Scientist: The target is an HTH arsR-type domain-containing protein from Thermococci: MRIRDLVESLSEKQKKTVMSCLERCGIYDLDEEIEPYPTDKTRRFLRVIANPIRFGILKMLIDRWMCVCLIAKALDVDQTLISHHIRILKEIDLLEERKEGKLRFYRVNKEKLAEYFGAIMEELKYERPSEGG

The starting design is a 90-residue minibinder: GVDLSGLSSMSFDELMSMADEQMKKSGGDASAVLAEFESSAANELQRAIARLVRWVKEEDEEDDDDDGDSEERAFFYVLIALLLIAYFNR

Folding the sequences together gives this model.
Amino acid sequence: MRIRDLVESLSEKQKKTVMSCLERCGIYDLDEEIEPYPTDKTRRFLRVIANPIRFGILKMLIDRWMCVCLIAKALDVDQTLISHHIRILKEIDLLEERKEGKLRFYRVNKEKLAEYFGAIMEELKYERPSEGG
Amino acid sequence: GVDLSGLSSMSFDELMSMADEQMKKSGGDASAVLAEFESSAANELQRAIARLVRWVKEEDEEDDDDDGDSEERAFFYVLIALLLIAYFNR
């Protein structure tokens, strides 16, 4: 949704005021598109990790490969339920998979995890302090 | 208020303890904790993170794959807010 479209939806009195203060209000490009809600990517990522079992899986898999049976033993959770949560984590690309014989092993995809954090920063339009020399 | 200025130097266990302390202080009201994080924010990034996490938490509806109770999920939203603030303030 462009800022221009939002301005055009205002009353004529409000529009005059907004148009008179654009730079003071931080509006430099009326054709800039803005999204008032978190992106689907960010909403899904945060909802996926805001789960005690999925968070526990991620903690275990950040530094090592594990199979479902080991994860289930460690968390004291049924293997079928662990497999369900593994599928959810895989659907958002947070896990790498490696087959060894008949077993599948999983580890956190750290590059994808960092990509999600970067997307959140970009969505918040974060301005970093200038570098120290 | 809550002091959010030193989070980047805190360990995971310290952040867990802080989340737990804030949840106890609020009587288990994660939305109130996140609002307090917003009002206590030292900069716009901390404020934006707290607002973002609260928005997602309040839009989060119980669905078929929710294995914890709503209070456990609420705790993790508070913890996630602290982790994001700590990560981005490095």

How does it sit?

Colleague: Mainly on its third and fourth helices. Helix 3 runs from target Leu124 past Pro38 and Leu46 to Arg47, which pairs with binder Asp60 and Asp63. Helix 4 covers the target's hydrophobic Ala50, Pro52, Phe55 and Phe117. All structures here are models, and the effects on binding are estimates that no experiment has tested.

Scientist: What do the binder mutations Ile49Glu, Asp60Glu, Asp66Glu and Leu84Met do?

Colleague: Predicted affinity falls sharply, and no reliable pose emerges. Binder Ile49 and Leu84 normally meet target Leu124 and Phe117. Putting a charge against that leucine is a plausible cause, though the other, milder mutations could contribute.

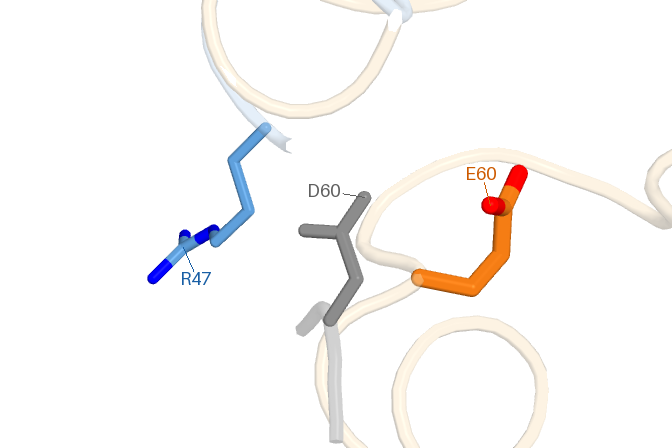
Asp60Glu overlaid on the earlier pose near target Arg47, with the old side chain gray, the new orange and target residues blue. Throughout, dashed lines are the polar contacts of just the one model drawn; the description keeps to bonds found in a majority of the models.

Scientist: And Trp55Tyr with Phe76Tyr?

Colleague: This design scores above the start and becomes the incumbent, the base for further mutations. On helix 3, the smaller Tyr55 keeps target Tyr37 and Pro38 but gives up Arg43. On helix 4, Tyr76 covers target Ala50, Pro52 and Phe55 as phenylalanine does. Aromatic rings suit proline surfaces, but these contacts don't explain the gain.

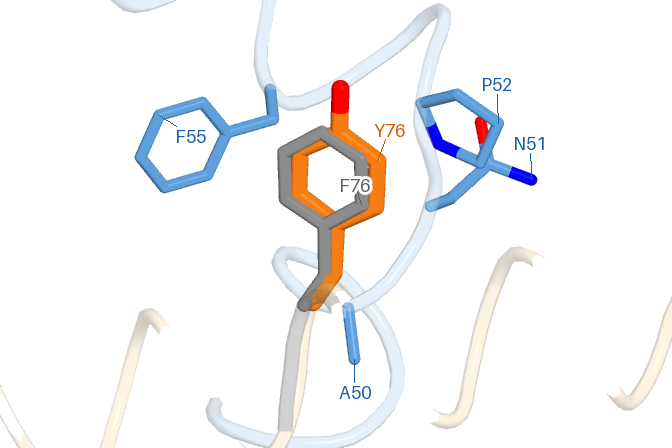
Phe76Tyr beside target Ala50, Pro52 and Phe55.

Scientist: What about Leu45Met and Asp63Pro?

Colleague: Predicted affinity is about level, so the incumbent stays. Its Leu45 lies against target Tyr126, whereas methionine reaches Met121 and Leu124. Further along helix 3, positions 60 and 63 both lose their salt bridges to target Arg47. New packing may offset that, or the bridges may matter little.

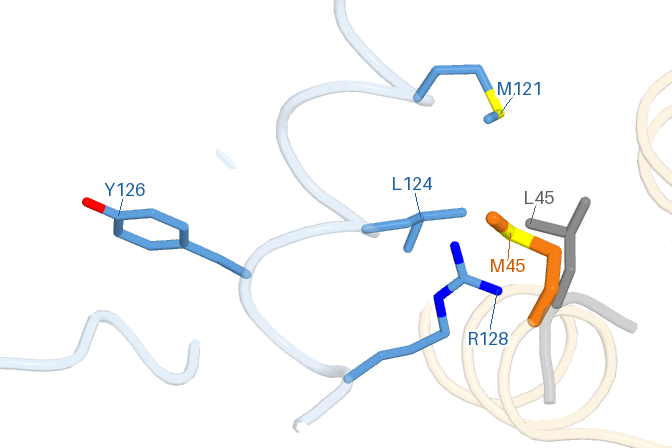
Leu45Met among target Met121, Leu124 and Tyr126.

Scientist: Asp13Ala, Leu45Phe, Asp69Leu and Tyr77Met?

Colleague: The calculation strongly disfavors them. Phe45 adds target Leu124 to its Tyr126 contact, Met77 retains target Ala50, and neither aspartate has a steady partner to lose. The contacts leave this drop unexplained.

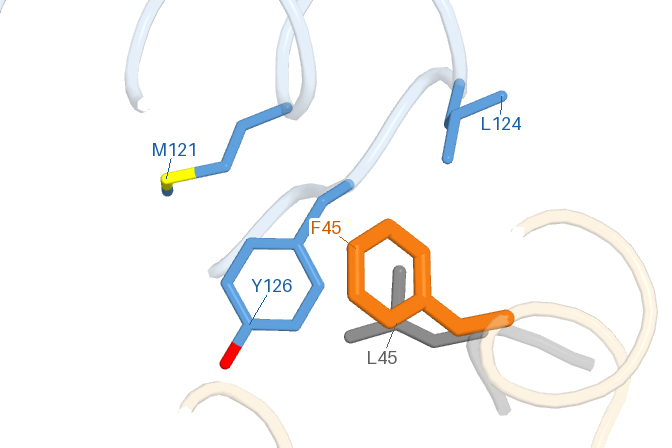
Leu45Phe with target Met121, Leu124 and Tyr126.

Scientist: How do Asp20Ser, Glu59Ser, Tyr76Phe and Ile80Val fare?

Colleague: They score below the incumbent. Ser59 cannot replace the glutamate's salt bridge to target Arg43. Val80 still meets target Ile49 and Ala50, with less bulk, while Phe76 keeps the same partners and position 20 is off the interface. The missing bridge or looser packing could be responsible.

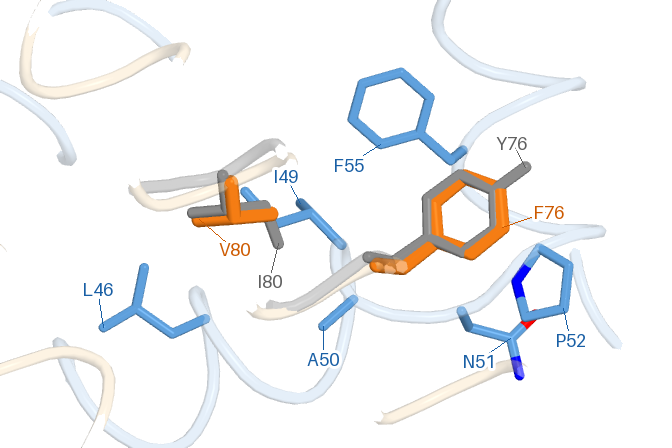
Tyr76Phe and Ile80Val near target Ile49, Ala50, Pro52 and Phe55.

Scientist: Suppose the mutations are Leu45Lys, Tyr55Asn, Glu59Ser and Tyr76Phe.

Colleague: Predicted affinity is much lower. Lys45 gains a backbone hydrogen bond with target Tyr126, but Asn55 loses target Tyr37 and the Arg43 bridge disappears. Binder Leu52 also leaves target Leu46, suggesting that helix 3 sits less snugly.

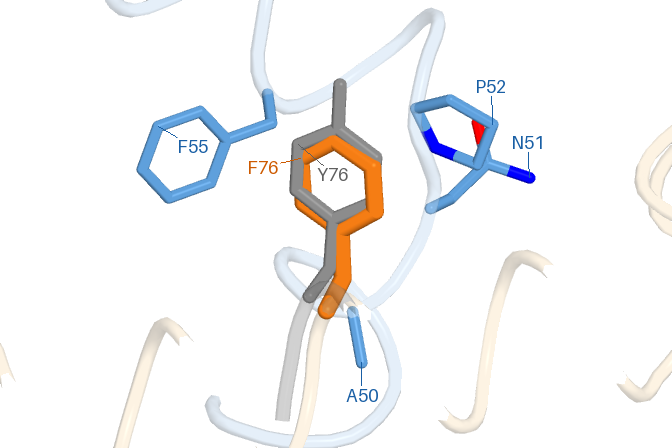
Tyr76Phe facing target Ala50, Pro52 and Phe55.

Scientist: What happens with Tyr76Trp and Leu83Ile?

Colleague: Predicted affinity falls. Both helix 4 positions keep their partners, including target Phe55, but binder Leu79, between them, loses that ring. The larger indole or the beta-branched isoleucine may disturb their shared packing.

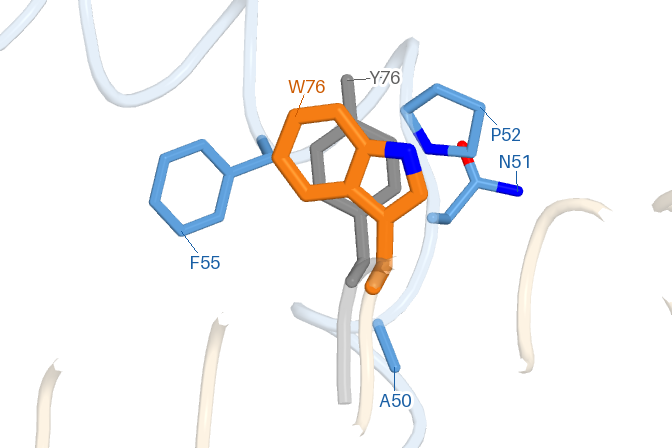
Tyr76Trp alongside target Ala50, Pro52 and Phe55.

Scientist: And Glu59Tyr with Tyr76Phe?

Colleague: That pair is disfavored. Tyr59 rests against target Arg43 without pairing with its charge, and binder Arg73 now lies near the like-charged target Arg47. Phe76 keeps its contacts. Poorer electrostatics is a reasonable inference, but every return to Phe76 so far also removes Glu59, so their effects are entangled.

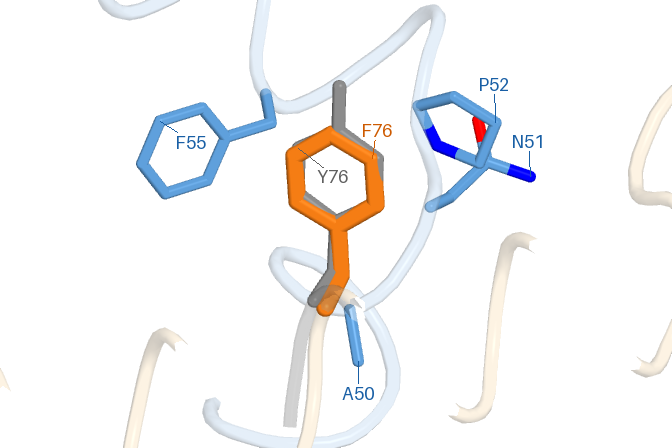
Tyr76Phe with target Ala50, Asn51, Pro52 and Phe55.

Scientist: What about Tyr76Ile and Tyr87Val?

Colleague: The design scores about the same and is not adopted. Tyr76's contacts and Tyr87's contact with target Phe117 vanish, and neither smaller replacement finds a steady partner. The pose shifts, which may compensate, so these rings could still matter in the original arrangement.

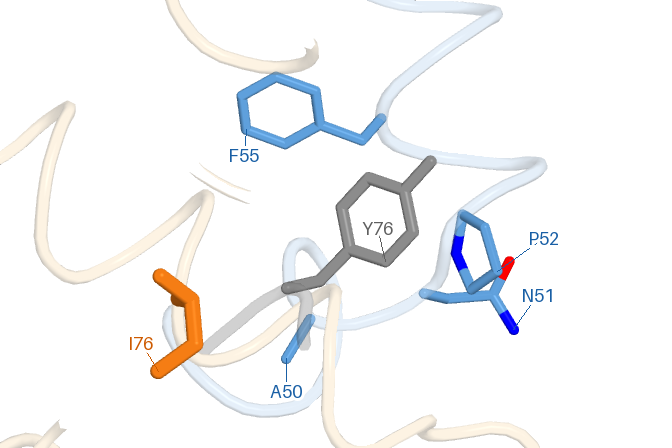
Tyr76Ile and target Ala50, Pro52 and Phe55.

Scientist: Leu45Trp, Tyr55Glu, Asp60Gln and Tyr76Val?

Colleague: Together they score far below the incumbent. Trp45 spreads across target Met121, Leu124 and Tyr126, but Glu55 only grazes target Pro38, Gln60 loses target Arg47, and Val76 misses target Pro52. Uncovering both prolines may outweigh the added packing.

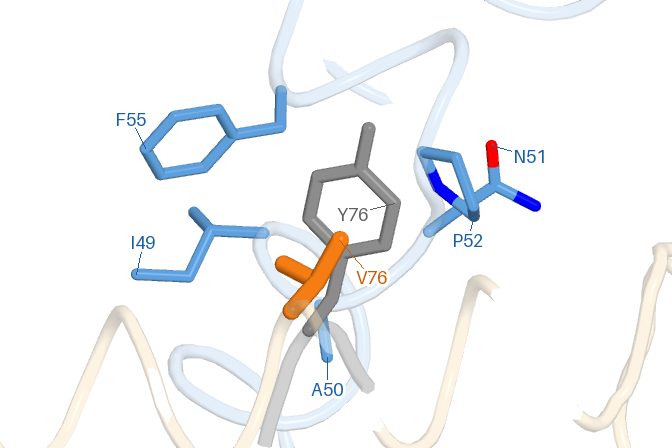
Tyr76Val near target Ala50, Pro52 and Phe55.

Scientist: How about Asp60Ala, Asp63Glu, Arg73Ile and Phe88Ala?

Colleague: Predicted affinity rises, and all four join the incumbent. Ala60 touches target Arg47 without a salt bridge, while Glu63 maintains one. Ile73 brushes target Ala50 and Pro52 and removes a positive charge near a basic surface. Ala88 gives up target Phe117 and Ile120 but keeps Met121, which binder Ile49, Leu84 and Tyr87 now also reach. Less bulk may let those neighbors settle closer, though no single mutation can be credited.

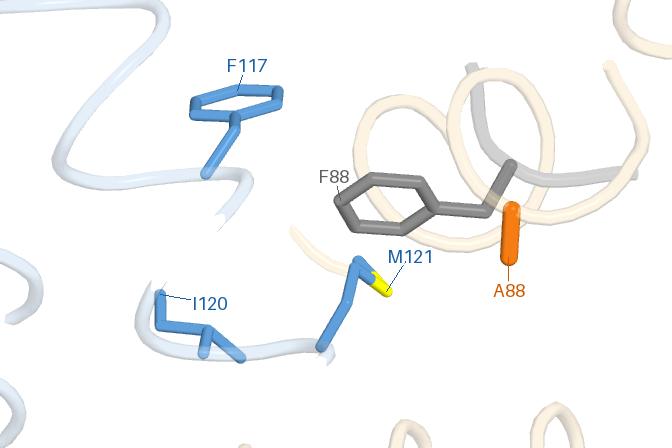
Phe88Ala beside target Phe117, Ile120 and Met121.

Scientist: What do Ile49Gly and Glu59Tyr do?

Colleague: Predicted affinity is far lower, and the binder cannot be placed reliably. Glycine removes the side chain that meets target Met121 and Leu124 and may destabilize helix 3. Tyrosine removes the charge that pairs with target Arg43.

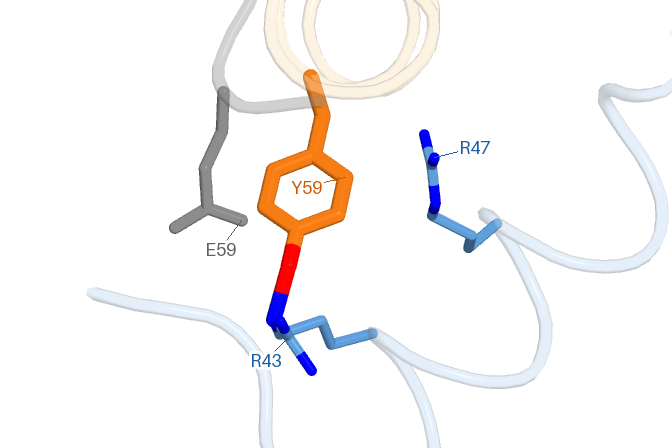
Glu59Tyr with target Arg43 and Arg47.

Scientist: And Asp64Gly with Asp67Glu, in the loop before helix 4?

Colleague: The calculation shows little preference, so the incumbent stands. Neither aspartate has a steady partner, nor does Gly64. The longer Glu67 forms a salt bridge to target Arg54 and hydrogen bonds with Asn51 and His84. Ordering a loop and displacing water may cancel their benefit.

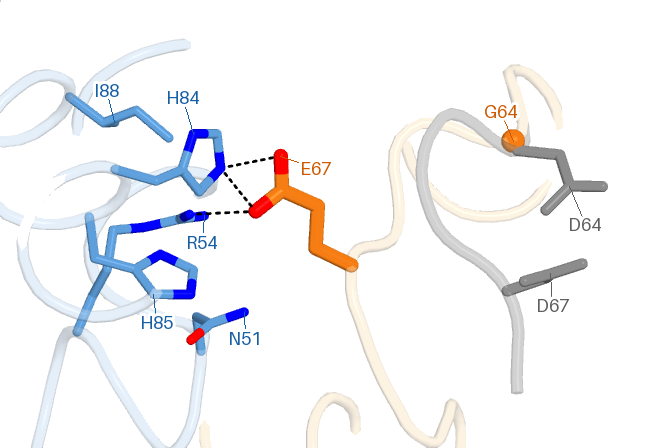
Asp67Glu and Asp64Gly near target Asn51, Arg54 and His84, with the old binder overlaid on the new pose.

Scientist: Asp69Phe and Leu84Trp?

Colleague: They are heavily disfavored, with no dependable pose. Leu84 fits among target Phe117, Ile120 and Met121, where tryptophan may be too large. Loop residue Asp69 has no steady contact, but its replacement could matter too.

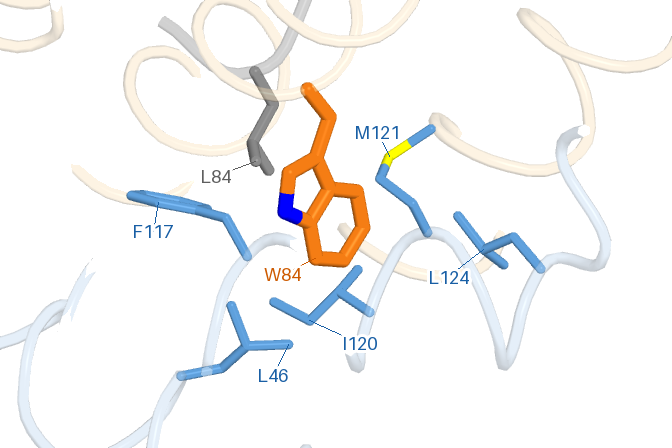
Leu84Trp among target Phe117, Ile120 and Met121.

Scientist: What comes of Val33Ala and Ala48Lys?

Colleague: Predicted affinity hardly moves, and neither is kept. Position 33, on helix 2, is off the interface. Lys48 preserves alanine's contact with target Leu124 and adds a hydrogen bond to its backbone, perhaps merely replacing one from water.

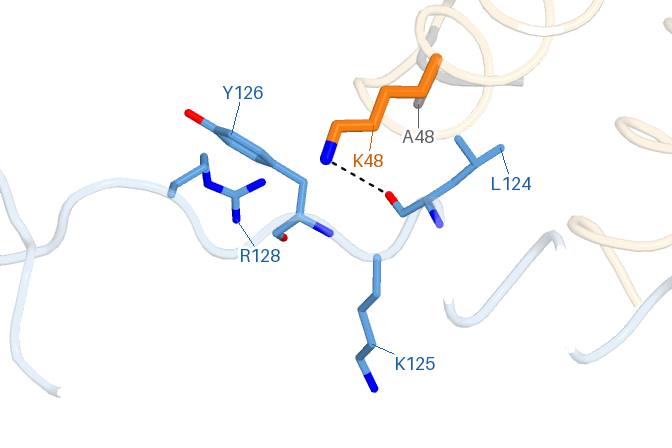
Ala48Lys beside target Leu124, Lys125 and Tyr126.

Scientist: And Ala48Lys paired with Glu44Asp?

Colleague: It roughly ties with the incumbent, which stays. Lys48 now touches target Leu124 and Glu127 and bonds to both backbones, while position 44 trades a glancing contact with target Arg128 for Pro129. Extra polar contacts near the target's tail seem to add little.

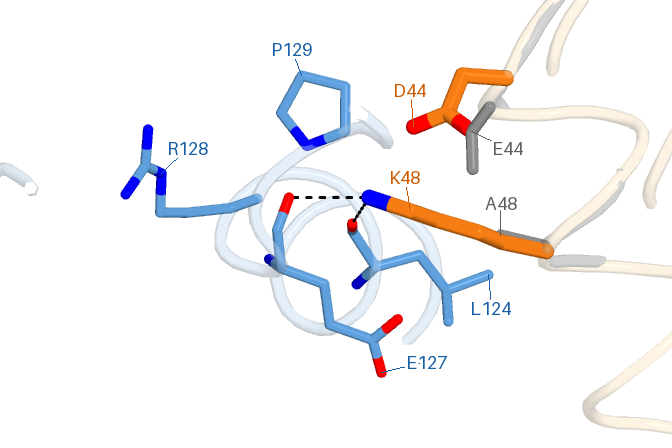
Ala48Lys and Glu44Asp with target Leu124, Glu127, Arg128 and Pro129.

Scientist: What about Leu7Phe, Tyr55Leu, Val56Phe and Leu83Phe?

Colleague: Predicted affinity falls steeply. Phe7 finds a new target patch including Leu113 and Phe117, and Phe83 also reaches Phe117. However, Leu55 loses target Tyr37 and Pro38, and binder Leu52 loses target Thr42 and Leu46. Bulky Phe56, now against Pro38, may prop helix 3 away.

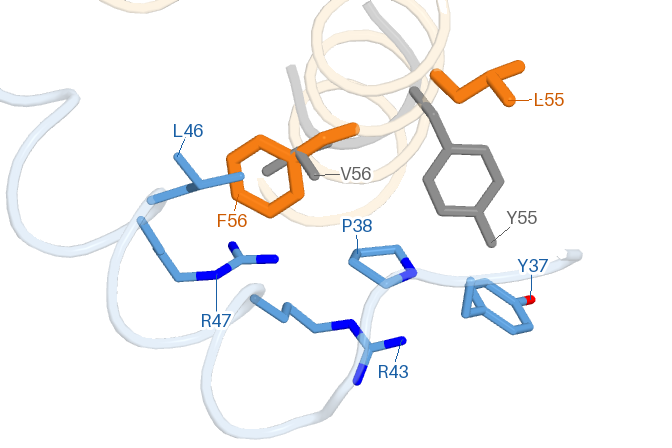
Val56Phe and Tyr55Leu near target Tyr37, Pro38, Arg43 and Leu46.

Scientist: How do Asp13Trp, Glu72Ser, Tyr76Ile and Ala88Asn fare?

Colleague: This design scores far below the incumbent. Trp13 makes fuller contact with target Lys59, and Ser72 still touches target Pro52, but Ile76 loses that proline. Asn88 puts a polar amide against target Met121, and binder Val56 loses target Arg43. Several costs may be adding up.

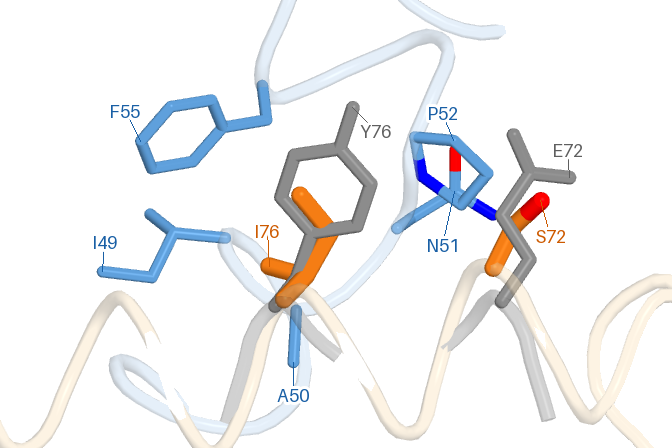
Tyr76Ile and Glu72Ser beside target Ala50, Pro52 and Phe55.

Scientist: Which design is best overall?

Colleague: The one carrying Trp55Tyr, Asp60Ala, Asp63Glu, Arg73Ile, Phe76Tyr and Phe88Ala. Its predicted affinity is far higher than the start's, and its interface is modeled with confidence. Its sequence is: GVDLSGLSSMSFDELMSMADEQMKKSGGDASAVLAEFESSAANELQRAIARLVRYVKEEAEEEDDDDGDSEEIAFYYVLIALLLIAYANR

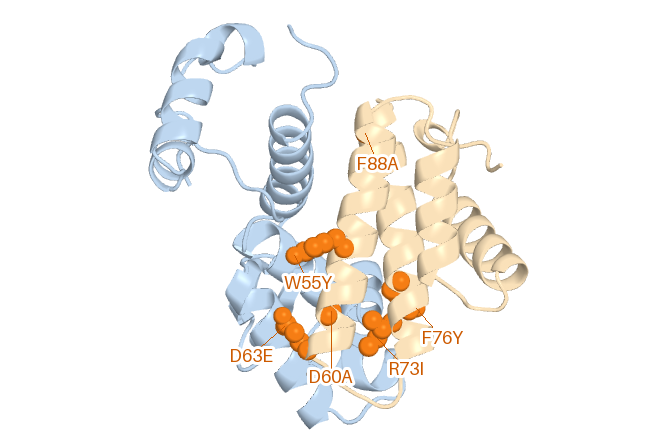
The final complex, with the target pale blue, the binder pale orange and side chains that differ from the start as orange spheres.

Scientist: So what does this target want from a binder?

Colleague: The predictions favor two closely fitted hydrophobic helices edged with acidic residues. On helix 3, that means aliphatic Ile49 against target Met121 and Leu124, Leu52 and Val56 against target Leu46, and an aromatic at 55 against target Tyr37 and Pro38. Binder Glu59 pairs with target Arg43, and Glu63 and Asp65 with target Arg47.

On helix 4, Tyr76 and the aliphatic residues at 79, 80 and 83 cover the target patch around Ala50 and Phe55, while Leu84 and Tyr87 meet target Phe117 and Met121. The favored combination also has small residues at 60 and 88 and an uncharged one at 73.

Because the mutations come in groups, the cautions are inferences. The calculations disfavor designs with charge or glycine at binder position 49, no ring at 55, no acid at 59, or large aromatics at 56 or 84. Extra hydrogen bonds at the rim bring little predicted gain.